Interviewer: The target is a helix-turn-helix domain-containing protein from Micrococcales, and the binder is a nanobody.

Target sequence: MSQQLNPGVIPEWTLADRLRKAREAAGYGSRDFAAVTSISRGTISAAENGHSVPTRANMRLWALATGVPFEWLETGEAPRPGGDGGPVVHPLGLEPRTH

Starting design: QVQLVESGGGSVQAGGSLRLSCAASGVTSSIKLMGWFRQAPGKQREFVAAINWDDGRPYYADSVKGRFTITRDNAKNTMYLQMDSLKPEDTAVYYCNAIFIDPDDIPYAYWGQGTQVTVSS

Predicted complex (target, then binder):
Amino acid sequence: MSQQLNPGVIPEWTLADRLRKAREAAGYGSRDFAAVTSISRGTISAAENGHSVPTRANMRLWALATGVPFEWLETGEAPRPGGDGGPVVHPLGLEPRTH
Amino acid sequence: QVQLVESGGGSVQAGGSLRLSCAASGVTSSIKLMGWFRQAPGKQREFVAAINWDDGRPYYADSVKGRFTITRDNAKNTMYLQMDSLKPEDTAVYYCNAIFIDPDDIPYAYWGQGTQVTVSS
């Protein structure tokens, strides 16, 4: 019988929790968020209630519009201090990481 | 390469006004959205205001409504934040950003370096 490493950890936020938290922490109501991002209110509601997973493009826009790190939004893990916590720059010609 | 340059930060007494500018240079794609965020020491970055680039419609955080006004000059790829009735709570580094959509419908953003706003009582 396999051993399970589970005791004593802080519960992790689901993707739906992080999506909702990002929008709410930035001060958007769902209507204003939909207007700013052009993501339909139905799509926002489905994502925040865990009924669907947003497309990667929508998750990037969610992160950009709310100012949270995309890596945290996607995975729940905070960026490394001092290296990944600053403003994000999109260098012309760089490809997304494949790793 | 797109660069965003903020200006207009500084120190002011409570009740005073400042006007921030954010100029985008090197733009080769259409801007979808520009916005302002702020970060006080030891706090998480928070949304301040945004402006839809196509129609000029502004959006504001509740904490700044009625005091701050965001506008744009489409011809100069520049947005402005007029900050009136400033309070000590408005003290922060203010960052602009600009969101673009590439031809494959993939969004991306650039951020400015930040400009300090200090409001003393």

How does the design sit?

Designer: All structures and binding effects here come from computation, not laboratory measurement. Numbering is sequential along each chain, with no antibody scheme.

The nanobody covers a largely helical site. In CDR1, Lys32 rests on the target's Thr37 and hydrogen-bonds to Ser38, while Leu33 meets Val36. Tyr59 in CDR2 lies across the target's Asp32, Ala35 and Val36. In CDR3, Ile99 sits against the target's Leu61, Leu64 and Ala65, with Pro107 on Ala57, Ala109 on Leu64 and Tyr110 on Val89. The framework contributes too, including Phe47 against the target's Ala26 and Tyr28, and Phe37 against Thr66 and Gly67.

Interviewer: What does p.Lys32Leu do in CDR1?

Designer: Predicted binding is weaker. Leucine cannot make the lysine's hydrogen bond to the target's Ser38, which may be the cost, though the mutant has no reliable pose to confirm it.

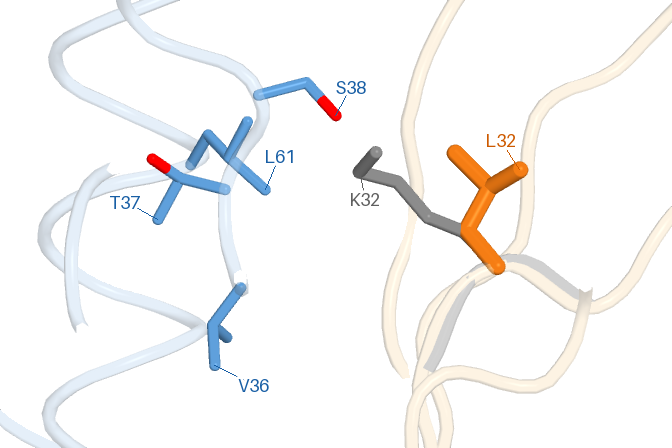
The p.Lys32Leu edit overlaid on the earlier pose near target Val36, Thr37, Ser38 and Leu61, with the old side chain gray, the new one orange and target residues blue. Throughout, dashed lines are the polar contacts of just the one model drawn; the text goes by what most predictions agree on, which may be fewer bonds.

Interviewer: And p.Pro107His, in CDR3?

Designer: It weakens predicted binding. Proline rests on the target's Ala57, whereas with histidine the nanobody cannot be placed confidently. A larger, polar ring may fit poorly there, or the loop may miss proline's rigidity.

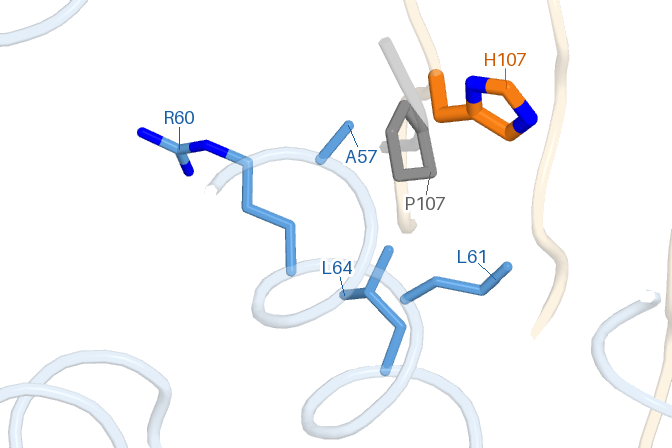
The p.Pro107His edit overlaid on the earlier pose, beside target Ala57, Arg60, Leu61 and Leu64.

Interviewer: How about p.Asn97Val, at the base of CDR3?

Designer: Predicted binding is essentially unchanged. Asparagine only grazes the target's Leu64, and valine makes no lasting contact. The nanobody moves, and its Phe47 leaves the target's Ala26. The starting design remains the current lead.

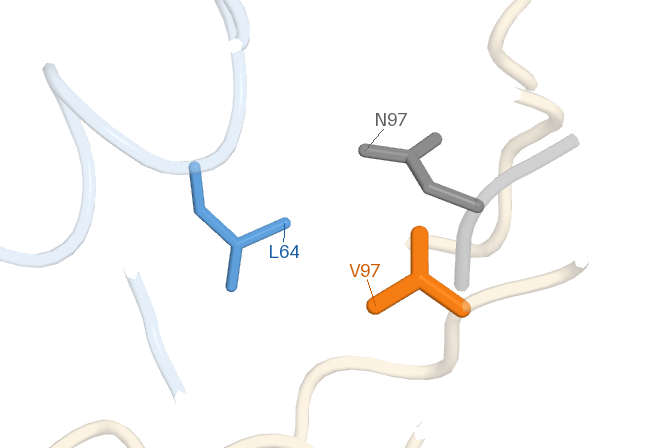
The p.Asn97Val edit near target Leu64.

Interviewer: What happens with p.Pro107Leu?

Designer: The mutant is predicted to bind more weakly. Leucine keeps the nonpolar character of the proline that meets the target's Ala57, yet no dependable pose emerges. Hydrophobicity alone seems insufficient.

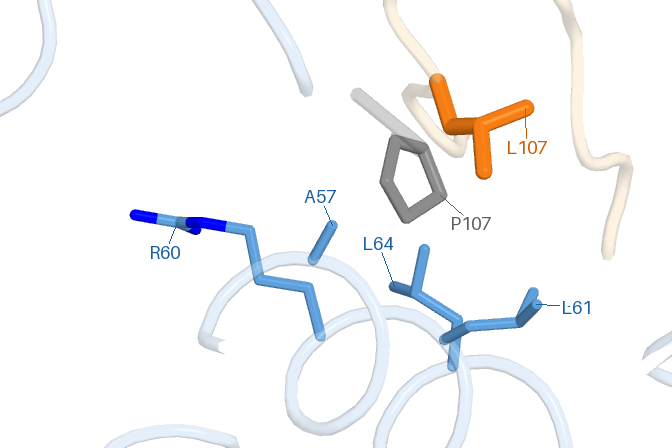
The p.Pro107Leu edit placed on the earlier pose, with target Ala57, Arg60, Leu61 and Leu64.

Interviewer: What about p.Leu33Arg in CDR1?

Designer: Weaker binding is predicted. Leucine lies against the target's Val36, and a long, charged arginine probably suits that nonpolar surface badly. Its own contacts are unclear because the pose is uncertain.

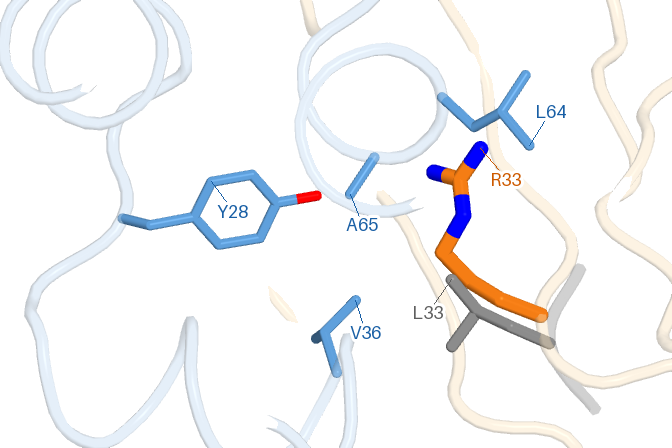
The p.Leu33Arg edit among target Tyr28, Val36, Leu64 and Ala65.

Interviewer: How does p.Pro107Thr fare?

Designer: Predicted binding comes out weaker, and no convincing pose replaces the one with proline on the target's Ala57. Threonine is small, so bulk is unlikely to be the whole problem. Proline's ring restricts the backbone and may hold CDR3 in shape.

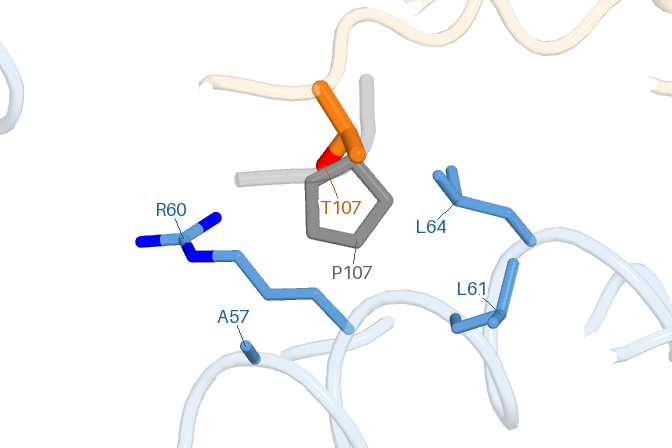
The p.Pro107Thr edit superimposed on the earlier pose, near target Ala57, Arg60, Leu61 and Leu64.

Interviewer: And p.Leu33Val?

Designer: Predicted binding stays about level, so the current lead stands. Valine keeps leucine's contact with the target's Val36, although the pose adjusts and the binder's Phe37 leaves Gly67. Taken with the arginine result, this suggests that being nonpolar matters more here than exact size.

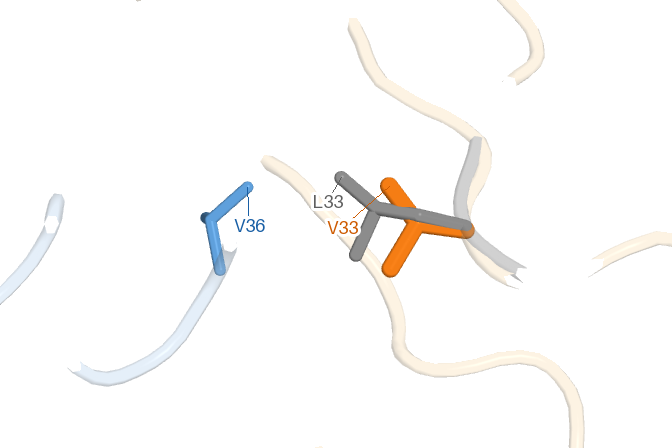
The p.Leu33Val edit beside target Val36, with the old binder overlaid on the new pose.

Interviewer: What comes of p.Pro107Ile/p.Tyr110Trp, both in CDR3?

Designer: The pair makes predicted binding weaker. In the current lead, proline meets the target's Ala57 and tyrosine meets Val89, but the mutant's placement is too uncertain to compare. Losing proline could be enough, so the tryptophan's effect is unknown.

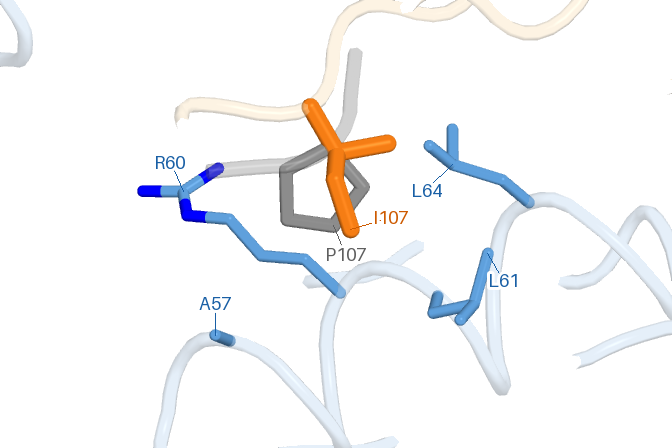
The p.Pro107Ile edit overlaid on the earlier pose, with target Ala57, Arg60, Leu61 and Leu64.

Interviewer: What does p.Pro58Gly do in CDR2?

Designer: Predicted binding is stronger, and this becomes the current lead. Neither residue touches the target steadily, and the binder's Ile99 even loses its contact with Leu61, so the contacts don't explain the gain. Glycine's flexibility may let CDR2 settle more comfortably.

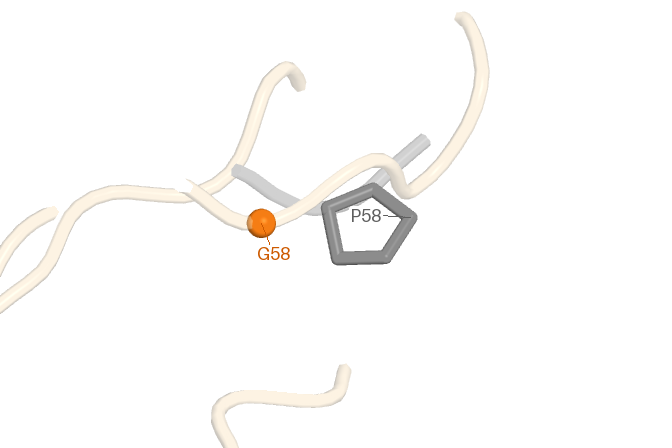
The p.Pro58Gly edit, with no target residue close enough to draw.

Interviewer: How about p.Tyr59Lys/p.Asp105Arg, in CDR2 and CDR3?

Designer: Together they give weaker predicted binding. In the current lead, Tyr59 touches the target's Tyr28, Asp32 and Val36. Lysine forms a salt bridge with Asp32 and keeps Tyr28, but gives up Val36. Arg105 loses the aspartate's faint contact with the target's Ala57, and the binder's Pro107 comes off Arg60 as the pose changes. Either edit could be responsible, but a new salt bridge evidently guarantees nothing.

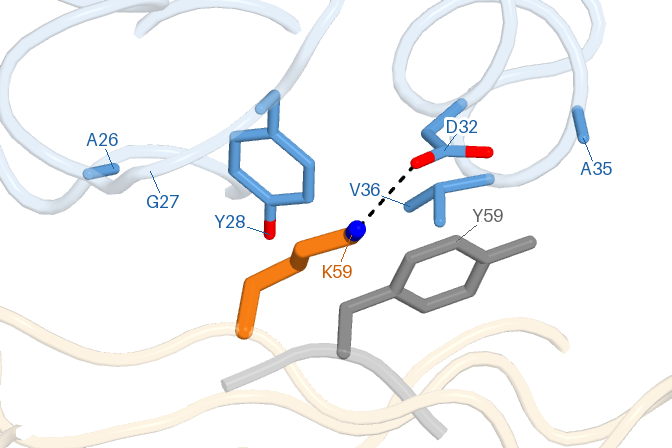
The p.Tyr59Lys edit near target Tyr28, Asp32, Ala35 and Val36.

Interviewer: And p.Asp55Ala/p.Tyr59Val, both in CDR2?

Designer: This mutant is predicted to bind more strongly and takes over as the current lead. Position 55 has no steady contact before or after, while Val59 retains the target's Tyr28, Asp32 and Val36. The nanobody repositions, and its Asn52 now lies against Val36, hydrogen-bonding to that residue's backbone and to Ser38. The binder's Lys32 loses its packing on Thr37, and Leu33 leaves Ala65. The smaller valine may let CDR2 approach more closely, but this pair cannot apportion the credit.

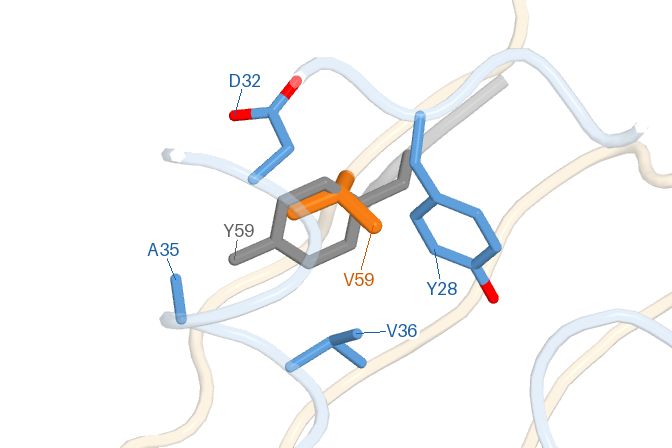
The p.Tyr59Val edit beside target Tyr28, Asp32, Ala35 and Val36.

Interviewer: What happens with p.Asn52Tyr/p.Tyr108Lys, in CDR2 and CDR3?

Designer: Predicted binding is far weaker, with no trustworthy pose. In the current lead, Asn52 hydrogen-bonds to the target's Ser38 and to the backbone of Ala35 and Val36, while Tyr108 only brushes Leu64. A bulky ring is unlikely to reproduce the small amide's bonds, making position 52 the likelier cause, although the edits are not separated.

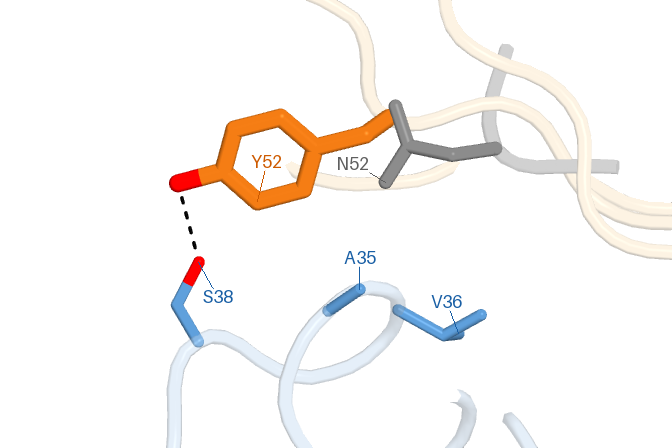
The p.Asn52Tyr edit near target Ala35, Val36 and Ser38.

Interviewer: What about p.Asn97Leu?

Designer: It strengthens predicted binding, so it joins the current lead. Leucine, like asparagine, only skims the target's Leu64, and the binder's Phe37 leaves Gly67 as the pose moves. These contacts offer little explanation. Leucine may fill space beneath CDR3 better, while valine's neutral result in the starting design suggests that removing polarity is not enough.

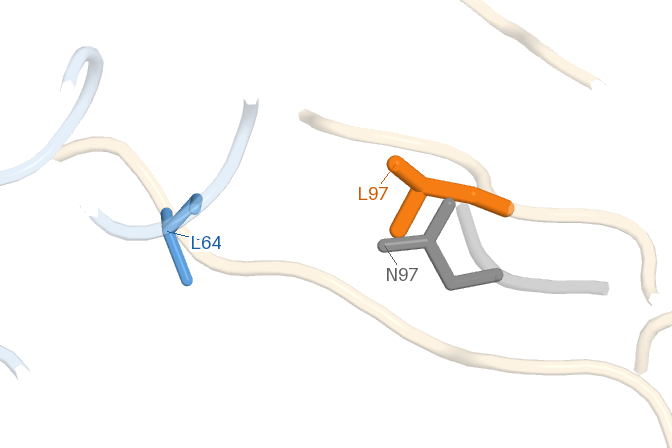
The p.Asn97Leu edit near target Leu64.

Interviewer: How does p.Arg57Phe/p.Pro107Ile fare, in CDR2 and CDR3?

Designer: Much weaker binding is predicted. The pose moves, yet phenylalanine meets the target's Ala35 just as arginine does, and isoleucine keeps proline's contacts with Ala57, Arg60 and Leu61. The contacts therefore don't account for the drop. It fits a need for proline's shape, but the phenylalanine may contribute.

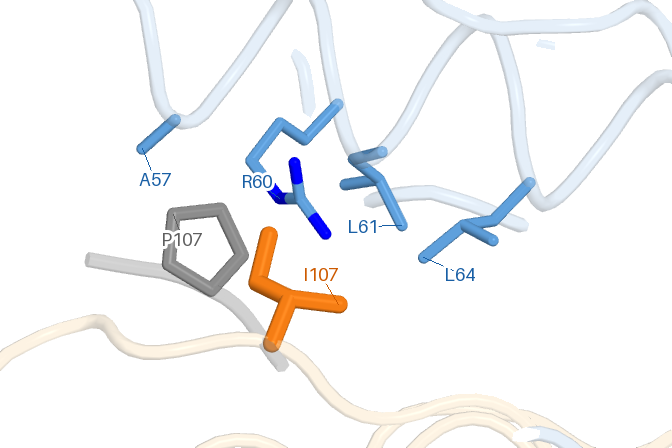
The p.Pro107Ile edit beside target Ala57, Arg60, Leu61 and Leu64.

Interviewer: And p.Val59Tyr, restoring the original residue?

Designer: Predicted binding becomes far weaker. Valine sits on the target's Asp32 and Val36, whereas tyrosine meets Ala35 and Val36. In the altered pose, the binder's Asn52 loses both its packing and its backbone hydrogen bond with Val36, and Leu33 leaves Thr37. New contacts from the binder's Pro107 to Leu64 and Trp111 to Gly67 don't compensate. This single edit shows that valine matters in the current lead, probably by leaving room for Asn52 to engage.

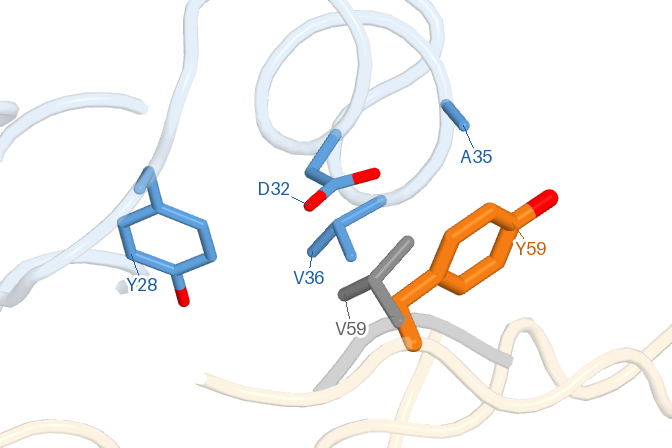
The p.Val59Tyr edit among target Tyr28, Asp32, Ala35 and Val36.

Interviewer: What does p.Asp105Leu do in CDR3?

Designer: The mutant's predicted binding is much weaker. Aspartate only grazes the target's Ala57, and leucine finds no steady partner. The binder's Pro107 leaves Ala57 and picks up Leu64, while Phe47 gains a backbone hydrogen bond with Ala26. So faint a lost contact hardly explains the drop, and aspartate may instead support the loop's conformation.

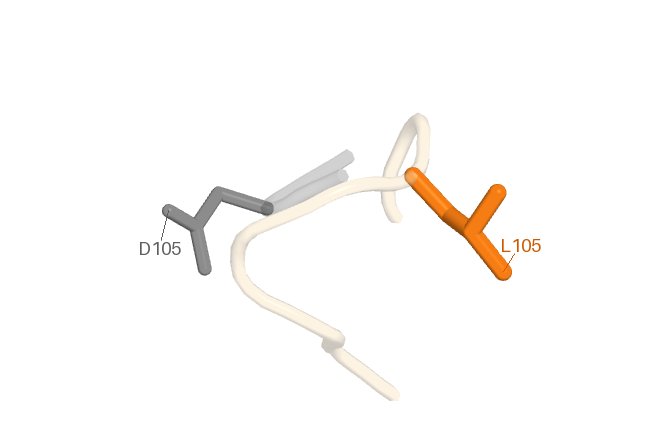
The p.Asp105Leu edit, with the old binder overlaid on the new pose and no target residue near enough to draw.

Interviewer: How about p.Ile99Leu, also in CDR3?

Designer: Predicted binding is far weaker. Both isomers touch the target's Leu61, Leu64 and Ala65, but the nanobody sits differently. Its Asn52 loses the hydrogen bond to Ala35's backbone, Arg57 leaves Ala35, and Pro107 trades Ala57 for Leu64. Isoleucine branches nearer the backbone, and that shape may set the angle of the whole interface.

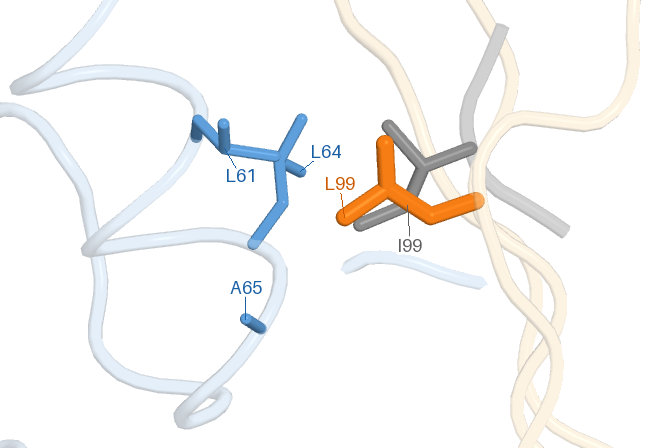
The p.Ile99Leu edit against target Leu61, Leu64 and Ala65.

Interviewer: And p.Pro107Asp?

Designer: It leaves predicted binding much weaker. Proline spans the target's Ala57, Arg60 and Leu61, while aspartate meets only Leu64, with no salt bridge to Arg60. As the pose changes, the binder's Lys32 also loses its hydrogen bond to Thr37's backbone. The edit probably sacrifices both loop rigidity and nonpolar fit.

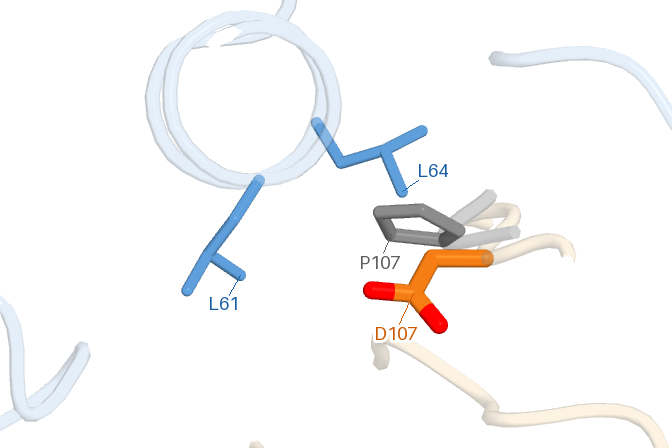
The p.Pro107Asp edit near target Leu61 and Leu64, with the old binder overlaid on the new pose.

Interviewer: Which design is best overall?

Designer: The one carrying p.Asp55Ala/p.Pro58Gly/p.Tyr59Val/p.Asn97Leu. Its predicted binding is far stronger than the starting design's, though the modelled interface is only moderately certain.

Final design: QVQLVESGGGSVQAGGSLRLSCAASGVTSSIKLMGWFRQAPGKQREFVAAINWDAGRGVYADSVKGRFTITRDNAKNTMYLQMDSLKPEDTAVYYCLAIFIDPDDIPYAYWGQGTQVTVSS

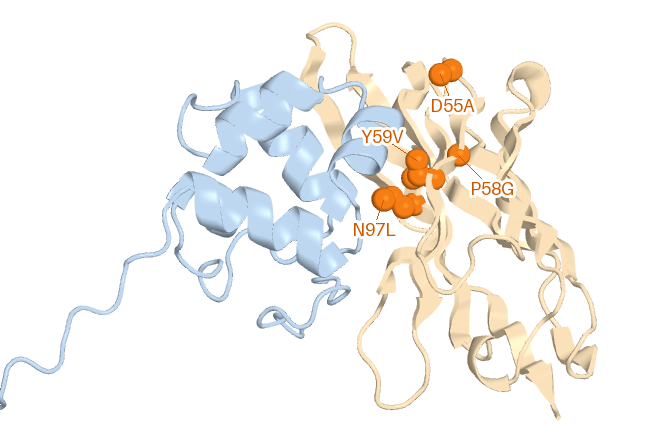
The whole final complex, with the target pale blue, the binder pale orange and side chains that differ from the start as orange spheres.

Interviewer: What does this target want from a binder?

Designer: The predictions favor a close fit to two patches. Around the target's Ala35 to Ser38, they favor nonpolar residues, leucine or valine at binder position 33 and compact valine at 59, alongside hydrogen-bonding Lys32 and Asn52. On the helical face from the target's Ala57 to Ala65, they favor the particular shapes of the binder's Ile99 and Pro107, with Ala109 against Leu64. With little or no direct contact, Gly58, Leu97 and Asp105 are also preferred, perhaps for shaping the loops.

They disfavor arginine at binder position 33, tyrosine at 59, leucine at 32, 99 or 105, and every replacement tried for Pro107. Even an edit that keeps its own contacts can weaken predicted binding, so the fit of both patches needs checking together.